Target, SWIM zinc finger family protein from Bacteria: MDLMTFIGKSSEANIGKAIREFSFRPPRVEIVEERENLVKAYVSTSEGGNFAVMLSEDTASCGCRDNFQKGEICKHILVLVFHLIKERNP
Binder, starting nanobody: QVQLVESGGGLVQAGASLRLSCAASGSLSGVLILTPGWYRQAPGKQRELVAAIGWLGGDTNYADSVKGRFTISRDRAKNMVYLQMNSLKPEDTAVYYCNFLHIEGSRMLDSWGQGTQVTVSS

A model of the two together, with the target as the first chain:
Amino acid sequence: MDLMTFIGKSSEANIGKAIREFSFRPPRVEIVEERENLVKAYVSTSEGGNFAVMLSEDTASCGCRDNFQKGEICKHILVLVFHLIKERNP
Amino acid sequence: QVQLVESGGGLVQAGASLRLSCAASGSLSGVLILTPGWYRQAPGKQRELVAAIGWLGGDTNYADSVKGRFTISRDRAKNMVYLQMNSLKPEDTAVYYCNFLHIEGSRMLDSWGQGTQVTVSS
Repeated sequence: MDLMTFIGKSSEANIGKAIREFSFRPPRVEIVEERENLVKAYVSTSEGGNFAVMLSEDTASCGCRDNFQKGEICKHILVLVFHLIKERNP
Repeated sequence: QVQLVESGGGLVQAGASLRLSCAASGSLSGVLILTPGWYRQAPGKQRELVAAIGWLGGDTNYADSVKGRFTISRDRAKNMVYLQMNSLKPEDTAVYYCNFLHIEGSRMLDSWGQGTQVTVSS
């Protein structure tokens, strides 16, 4: 799974929101399952909610309005992506 | 490789202002800049965060000791980050470092400048 693919599909606005949470308002990320081509997690940000997020090869899903209703790569997906990139970089 | 160069330091009297600049250059293709920041280190002390800014969103964070006196900003078109330092105190004397947190090649990295000296005399 190429995590950079999800960033490349994202809008500047949603990346900016994810940076705000990741850098200044530490989100809660709970990894439920992690395999080579599958990650399932719960993500909570400063705005609340505890959203189920799934990354599968080149697709991502989240129960939030921006993803579920608009099909965007939302801030919850991006926070998970940043979290995984950081964990995989010593 | 992201390269950072700080400028704008110097010797000033208490109550004066200085503006620090940080220029990012080098191989910026394929780099996602997340969070530029200014850190400082006084002799015998640990390096501390002064201010940080979200590159795309523009949200800011400041150390309590500088709130209301210092302002961080960025110019995305020029790849510049600034620190406006007003009402300077002798306690602000330190080497100031620019830092960029960024993603490059699927790695999350910190790049650091070499620092610029700020000295505030009473």

The target chain may be one domain of a longer protein; SWIM domains are zinc-binding modules. Residue numbers run sequentially along each chain, so the nanobody's do not follow an antibody numbering scheme.

The site lies mostly on target helices and is largely greasy: Met4, Ile7, Ile15, Ile19, Phe22, Phe24, Phe82 and Ile85. Polar and charged groups sit among them: Glu12, Arg20, Ser23 and Lys86, with Asp2 and Asn89 in loops. In the starting design, binder CDR1 places Leu32 and Leu34 against Phe82, while Thr35 hydrogen-bonds to Ser23. In CDR2, Leu56 lies along Glu12, Ile15 and Ile19, and Ala52, Asp59 and Asn61 meet Phe24. In CDR3, Ile103 sits among Met4, Phe82 and Ile85, Met108 covers Phe22, Phe82 and Lys86, and Arg107 lies on Asn89. Framework Arg76 forms a salt bridge with Glu12.

Every structure and every outcome below is a model's prediction; none has been checked in the laboratory. Each design is compared with the reference, the best design so far, and replaces it only if it comes out ahead.

Problem: The starting design is the first reference. It receives Leu32 to Phe in CDR1 and Ser106 to Leu in CDR3. Does it bind better?

Solution: This design comes out ahead in the prediction and becomes the reference. Leu32 touches target Ile15 and Phe82; Phe32 keeps both and adds Ile7, probably because its aromatic side chain is larger. Ser106 only grazes the target, whereas Leu106 gains a backbone hydrogen bond to Asn89. Nearby, Leu34 exchanges Ile19 for Phe22. The two substitutions share the credit.

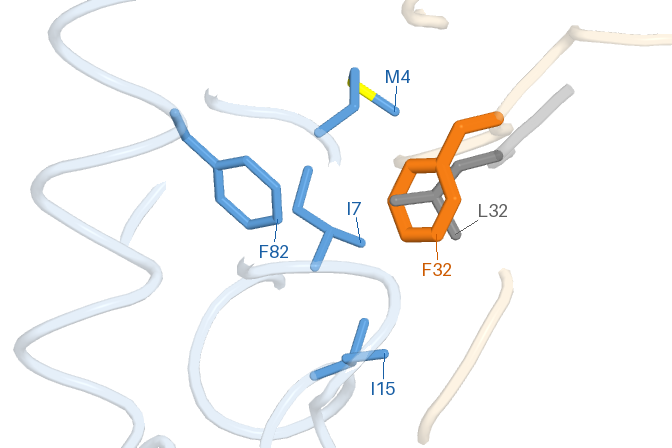
Leu32 to Phe, with the old side chain in gray, the new one in orange, and target Met4, Ile7, Ile15 and Phe82 in blue. Here and below, any dashes link polar atoms that lie close in one sampled model; the text goes by what most predictions agree on, which may be fewer bonds.

Problem: Leu34 to Gly (CDR1) and Gly105 to Leu (CDR3) are combined. What does the interface do?

Solution: It is expected to be a far weaker binder, so the reference stays. Leu34 rests on Phe22 and Phe82; Gly34 has no side chain to replace it, which may be why the pose shifts. Binder Ile33 moves onto Ile7, Ile15 and Ile19, but Phe32 loses Ile15 and Phe82, and Thr35 loses its hydrogen bond to Ser23. Residue 105 has no lasting contact before or after.

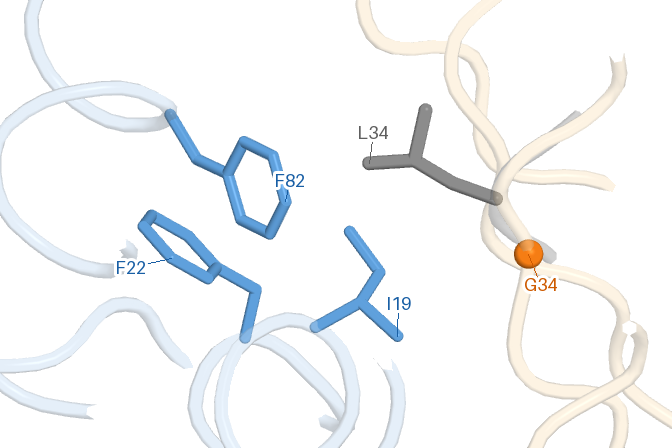
Leu34 to Gly, with target Ile19, Phe22 and Phe82.

Problem: Four substitutions go in together: Leu34 to Ile and Thr35 to Leu in CDR1, Ile53 to Tyr and Gly57 to Glu in CDR2. Do they suit the site?

Solution: The design falls far behind in the prediction, and the reference is unchanged. The model does not settle on a placement, so there are no new contacts to trust. In the reference, Thr35 touches Phe24 and hydrogen-bonds to Ser23; a leucine side chain cannot hydrogen-bond, which may contribute. Leu34 has its place on Phe22 and Phe82, while Ile53 and Gly57 make only glancing contact with Phe24 and Gly16.

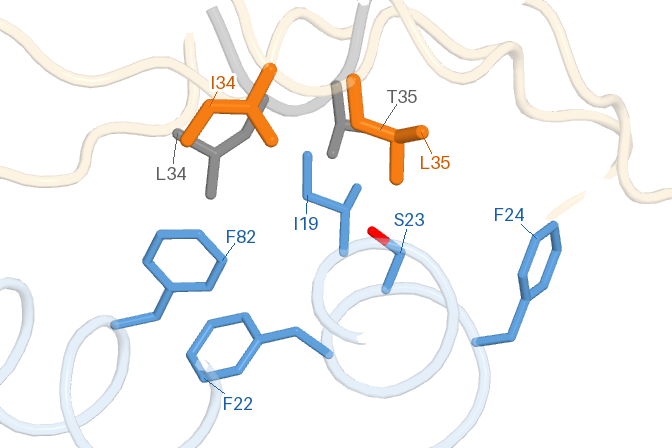
Leu34 to Ile and Thr35 to Leu, with target Ile19, Phe22, Ser23, Phe24 and Phe82.

Problem: Within CDR2, Gly57 to Leu and Asn61 to Met add bulk. Is more side chain useful here?

Solution: Not in this pairing, which is expected to be a much weaker binder; the reference stands. Yet Leu57 now sits firmly on Gly16, and Met61 keeps Asn61's contact with Phe24. Leu34 gains Ile19, and Asp59 gives up Phe24 for a salt bridge with Arg20. These contacts do not explain so large a loss.

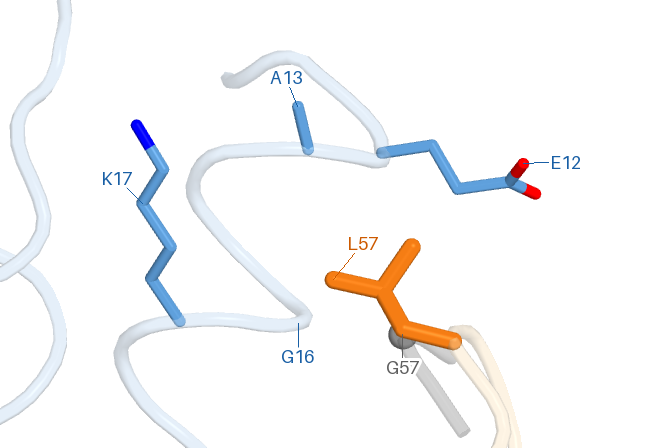
Gly57 to Leu, with target Glu12, Ala13, Gly16 and Lys17.

Problem: Now Leu34 to Lys (CDR1), Ala52 to Asn and Gly54 to Ala (CDR2), and Leu106 to Tyr (CDR3) are tried at once. How does the design compare?

Solution: Far behind in the prediction, leaving the reference in place. No reliable pose emerges. What is at stake is Leu34 on Phe22 and Phe82, Ala52 on Phe24, and the backbone hydrogen bond from Leu106 to Asn89; Gly54 only brushes Ile19 and Phe24. A likely contributor is Lys34, whose positive charge is poorly matched to two phenylalanines, though the other three changes cannot be cleared.

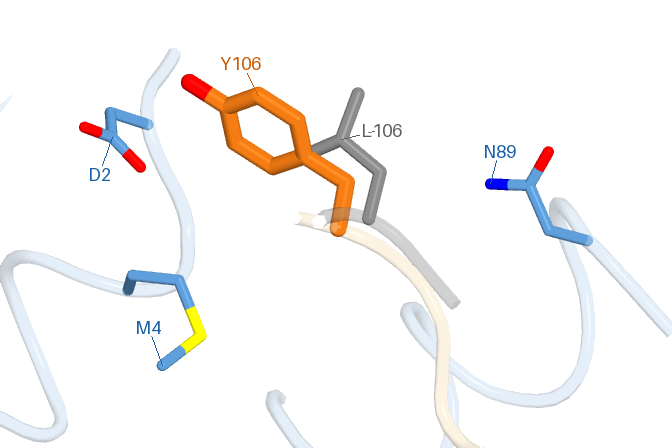
Leu106 to Tyr, laid onto the reference's pose, with target Asp2, Met4 and Asn89.

Problem: Two CDR3 residues change, Ile103 to Leu and Arg107 to Thr. Can the loop absorb this?

Solution: The prediction makes this design a far weaker binder, and the reference holds. Leu103 keeps Met4 and Ile85 but loses Phe82, and Phe32 loses Phe82 too, so weaker cover of that ring may be part of the cause. Thr107 still meets Asn89. Leu34 swaps Phe22 for Ile19, and Met108 gains Ile85.

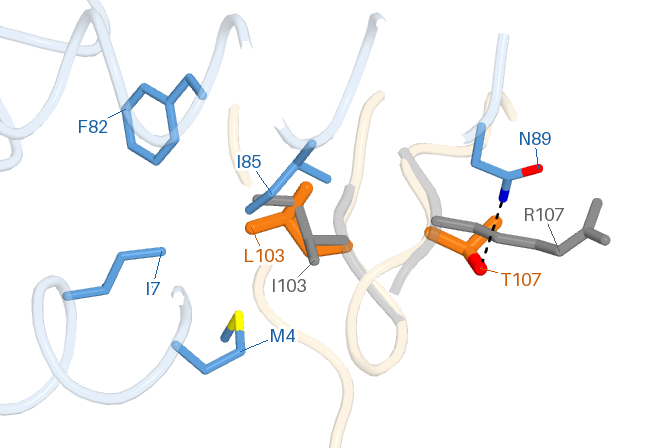
Ile103 to Leu and Arg107 to Thr, with target Met4, Ile7, Phe82, Ile85 and Asn89.

Problem: Leu34 to Asn and Thr35 to Val in CDR1 join Thr60 to Pro and Asn61 to Arg in CDR2. What follows?

Solution: A design far behind the reference, which is kept. The model again gives no dependable placement. Leu34 had been on Phe22 and Phe82, Thr35 on Ser23 and Phe24, and Asn61 on Phe24, with Thr60 just reaching Phe24. Asn34 puts a polar group where a greasy one met two aromatic rings, a plausible part of the loss.

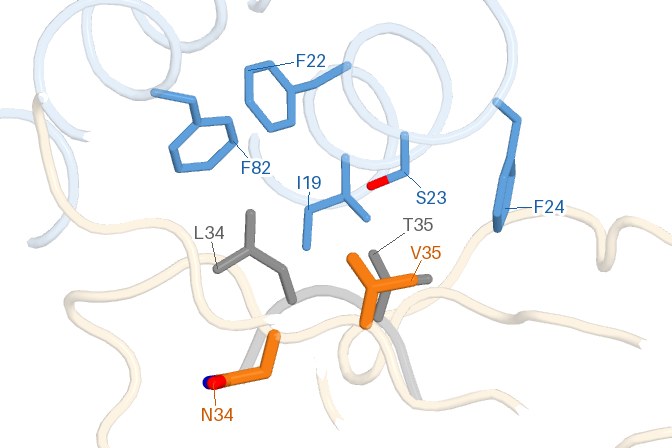
Leu34 to Asn and Thr35 to Val, laid onto the reference's pose, with target Ile19, Phe22, Ser23, Phe24 and Phe82.

Problem: Phe32 to Asn (CDR1) is combined with Leu56 to Phe, Asp59 to Asn and Thr60 to Leu (CDR2). Is the exchange worthwhile?

Solution: It is expected to be a much weaker binder, and the reference remains. With no trustworthy pose, only the old contacts can be read: Phe32 on Ile7, Ile15 and Phe82, Leu56 on Glu12 and Ile15, Asp59 on Arg20 and Phe24, and Thr60 lightly on Phe24. Polar Asn32 probably suits its greasy neighbours poorly, but the four effects cannot be separated.

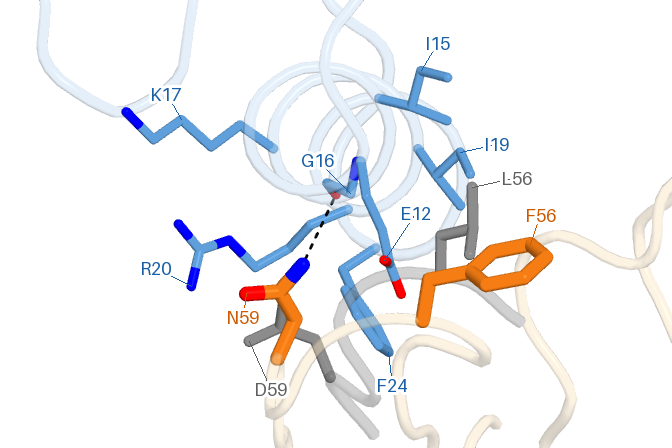
Leu56 to Phe and Asp59 to Asn, with target Glu12, Ile15, Gly16, Lys17, Ile19, Arg20 and Phe24.

Problem: Thr60 to Val in CDR2 accompanies Ile103 to Thr, Arg107 to Asn and Met108 to Phe in CDR3. Does the site accept them?

Solution: The design lands far behind in the prediction, without a dependable pose, and the reference is retained. Ile103 had filled the space by Met4, Phe82 and Ile85; Thr103 is more polar, which may cost something there. Arg107 had lain on Asn89, and Met108 on Phe22, Phe82 and Lys86. Thr60 had made only slight contact with Phe24.

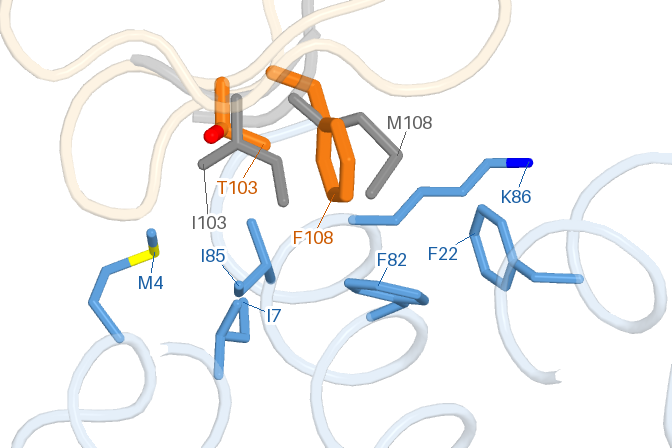
Ile103 to Thr and Met108 to Phe, laid onto the reference's pose, with target Met4, Ile7, Phe22, Phe82, Ile85 and Lys86.

Problem: Two greasy residues are trimmed: Ile33 to Val in CDR1 and Leu106 to Val in CDR3. Does the small loss of size matter?

Solution: Hardly; the design is level with the reference in the prediction and does not replace it. Val33 grazes Ile19 just as Ile33 did. Val106 gives up the backbone hydrogen bond to Asn89 and only skims Ile85 and Asn89, while Met108 gains Ile85. That gain may offset the loss.

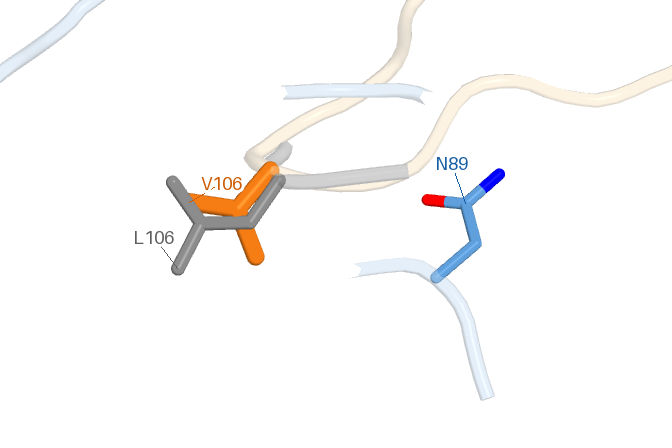
Leu106 to Val, with target Asn89.

Problem: In CDR2, Gly54 to Ala and Leu56 to Tyr are made together. How does the helix surface respond?

Solution: The design comes out ahead and becomes the new reference, carrying both substitutions forward. Ala54 settles on Ile19, which Gly54 merely brushed. Tyr56 keeps Glu12 and Ile15 and adds Ile19, and Leu34 reaches Ile19 as well. The added side-chain size probably helps cover this isoleucine. Asp59 trades Phe24 for a salt bridge with Arg20, a trade also seen in the losing Gly57 to Leu design, so it does not guarantee a gain.

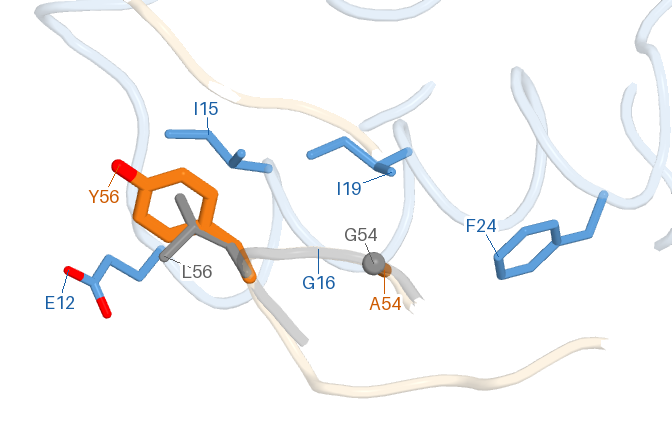
Gly54 to Ala and Leu56 to Tyr, with target Glu12, Ile15, Gly16, Ile19 and Phe24.

Problem: Phe32 to Leu (CDR1) restores the starting residue, while Asn61 to Phe (CDR2) brings in a new ring. Is that a fair trade?

Solution: This design is expected to be a weaker binder, so the reference stays. Leu32 keeps Ile7 but loses Ile15 and Phe82, perhaps because it is smaller than Phe32. Phe61 still meets Phe24, as Asn61 did, and Leu34 loses Phe22.

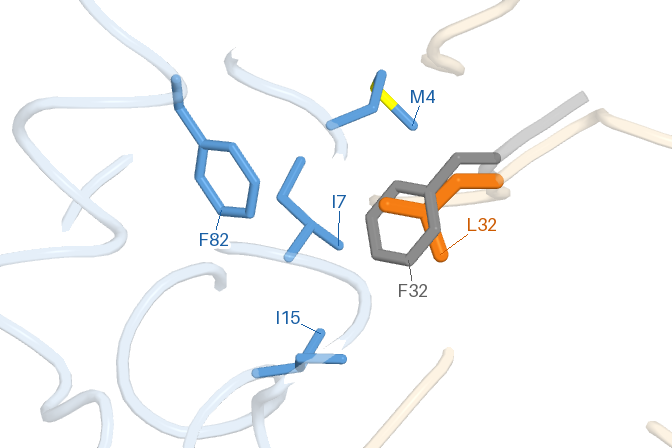
Phe32 to Leu, with target Met4, Ile7, Ile15 and Phe82.

Problem: Ile53 to Arg (CDR2) and Leu106 to Phe (CDR3) come next. Do a charge and a larger ring help?

Solution: The pair comes out behind in the prediction, and the reference is kept. Phe106 holds on to Met4 and adds Asp2, but loses the backbone hydrogen bond to Asn89. Arg53 touches Phe24 as lightly as Ile53 did. Ala54 leaves Ile19 for Phe24, and Asp59 drops its salt bridge with Arg20 for Phe24. The lost polar contacts may outweigh the new greasy ones.

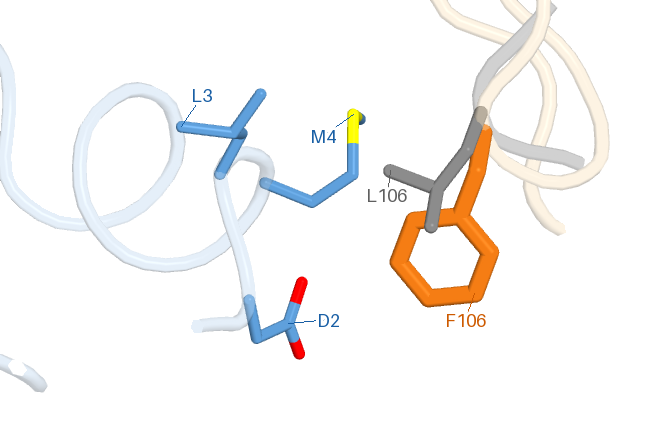
Leu106 to Phe, with target Asp2, Leu3 and Met4.

Problem: Pro36 to Ala (CDR1), Tyr56 to Ile (CDR2), and Leu101 to Asn and Gly105 to Ser (CDR3) are combined. Only residue 56 has firm contacts to begin with. What changes?

Solution: The design comes out ahead, and all four substitutions pass into the new reference. Ile56 keeps Glu12 and Ile15 but gives up Ile19. Residues 36 and 105 have no lasting contact before or after, and Asn101 loses Leu101's faint touch on Phe22 and Ser23. Leu106 gains Ile85, yet Leu34 loses Ile19 and Thr35 loses Ser23. The contacts do not account for the improvement.

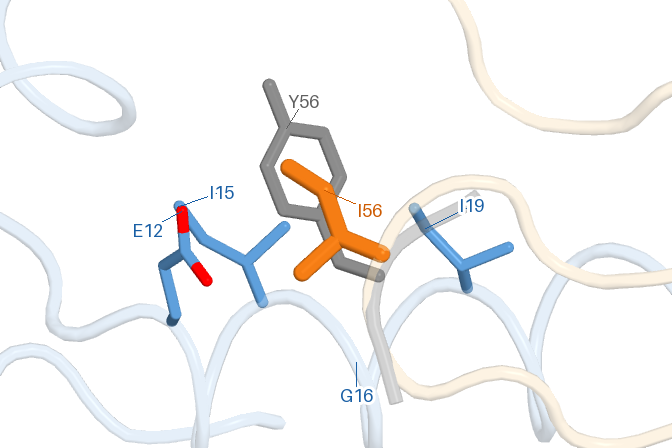
Tyr56 to Ile, with target Glu12, Ile15, Gly16 and Ile19.

Problem: Leu34 to Ile (CDR1), Asn61 to Thr (CDR2), and Ile103 to Met and Leu106 to Pro (CDR3) are made together. Does the interface hold?

Solution: It is predicted to be a far weaker binder, and the reference stands. The pose shifts. Ile34 meets Ile19 instead of Phe22 and Phe82, and Phe32 loses Ile15 and Phe82, so poorer cover of the phenylalanines may contribute. Pro106 keeps the backbone hydrogen bond to Asn89 but loses Met4 and Ile85. Met103 keeps its neighbours and adds Ile7, and Thr61 still touches Phe24.

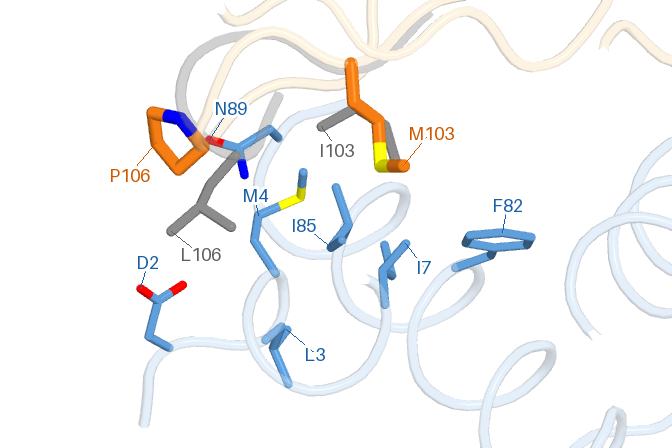
Ile103 to Met and Leu106 to Pro, with target Asp2, Leu3, Met4, Ile7, Phe82, Ile85 and Asn89.

Problem: Ala54 to Gly and Ile56 to Tyr return to residues seen earlier in CDR2. Does the reference depend on its present pair?

Solution: Apparently not: the design is level with the reference, which is kept. Gly54 loses its firm hold on Ile19, but Tyr56 reaches Ile19 while keeping Glu12 and Ile15, and Leu34 gains Ile19 too. One contact probably makes up for another.

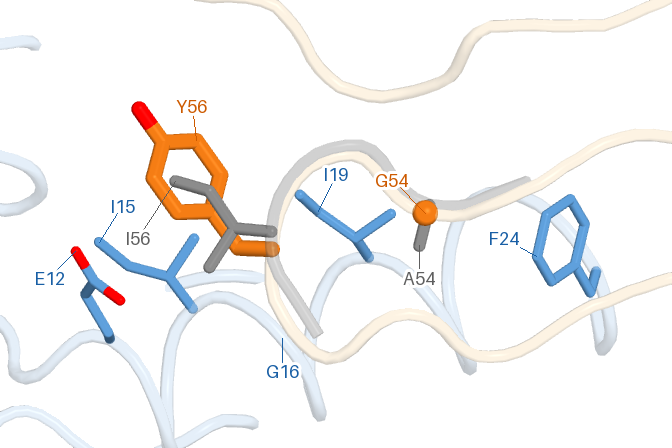
Ala54 to Gly and Ile56 to Tyr, with target Glu12, Ile15, Gly16, Ile19 and Phe24.

The best design overall is therefore the one that gained Pro36 to Ala, Tyr56 to Ile, Leu101 to Asn and Gly105 to Ser. It also carries Phe32, Ala54 and Leu106, and it is predicted to bind far better than the starting design: QVQLVESGGGLVQAGASLRLSCAASGSLSGVFILTAGWYRQAPGKQRELVAAIAWIGGDTNYADSVKGRFTISRDRAKNMVYLQMNSLKPEDTAVYYCNFNHIESLRMLDSWGQGTQVTVSS

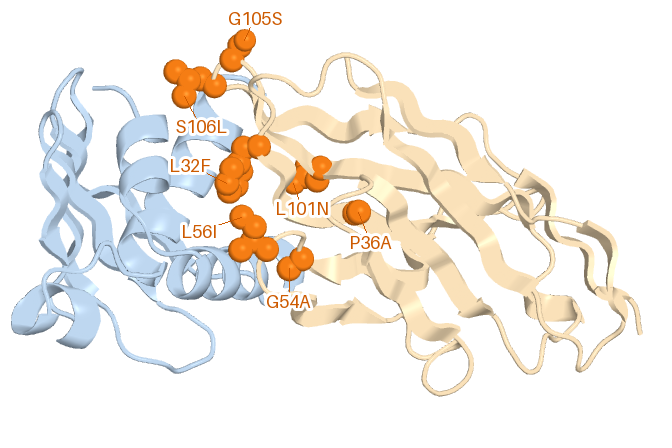
The whole final complex, target in pale blue and binder in pale orange, with side chains that differ from the start as orange spheres.

The predictions favor a binder that covers this target's greasy helix surface and keeps a few polar contacts at its edges. In CDR1, they favor Phe32 against Ile7, Ile15 and Phe82, and Leu34 against Phe22 and Phe82. Every design that replaces Leu34, whether with Gly, Ile, Lys or Asn, falls far behind, though never with that change alone. Thr35 is also best left in place, although its hydrogen bond to Ser23 is not essential: the best design lacks it.

In CDR2, residue 56 should reach Glu12 and Ile15; Leu, Tyr and Ile all serve in leading designs. Ala54 can add contact with Ile19, but Gly54 does as well when paired with Tyr56. Asp59 suits the positive charge of Arg20. Keeping Asn61 on Phe24 and Gly57 small is the cautious choice, since the designs that change them lose, always with other substitutions present. Framework Arg76, paired with Glu12, is never varied.

In CDR3, Ile103 belongs among Met4, Phe82 and Ile85, with Met108 over Phe22, Phe82 and Lys86 and Arg107 on Asn89; designs that alter these residues all fall far behind, again in combinations. At residue 106, a medium-sized greasy side chain is favored: Leu does well and Val about equally, while designs with Phe, Tyr or Pro lose. Above all, avoid polar or charged replacements facing the phenylalanines, and do not judge a design by its contacts alone, since some added contacts come with large predicted losses.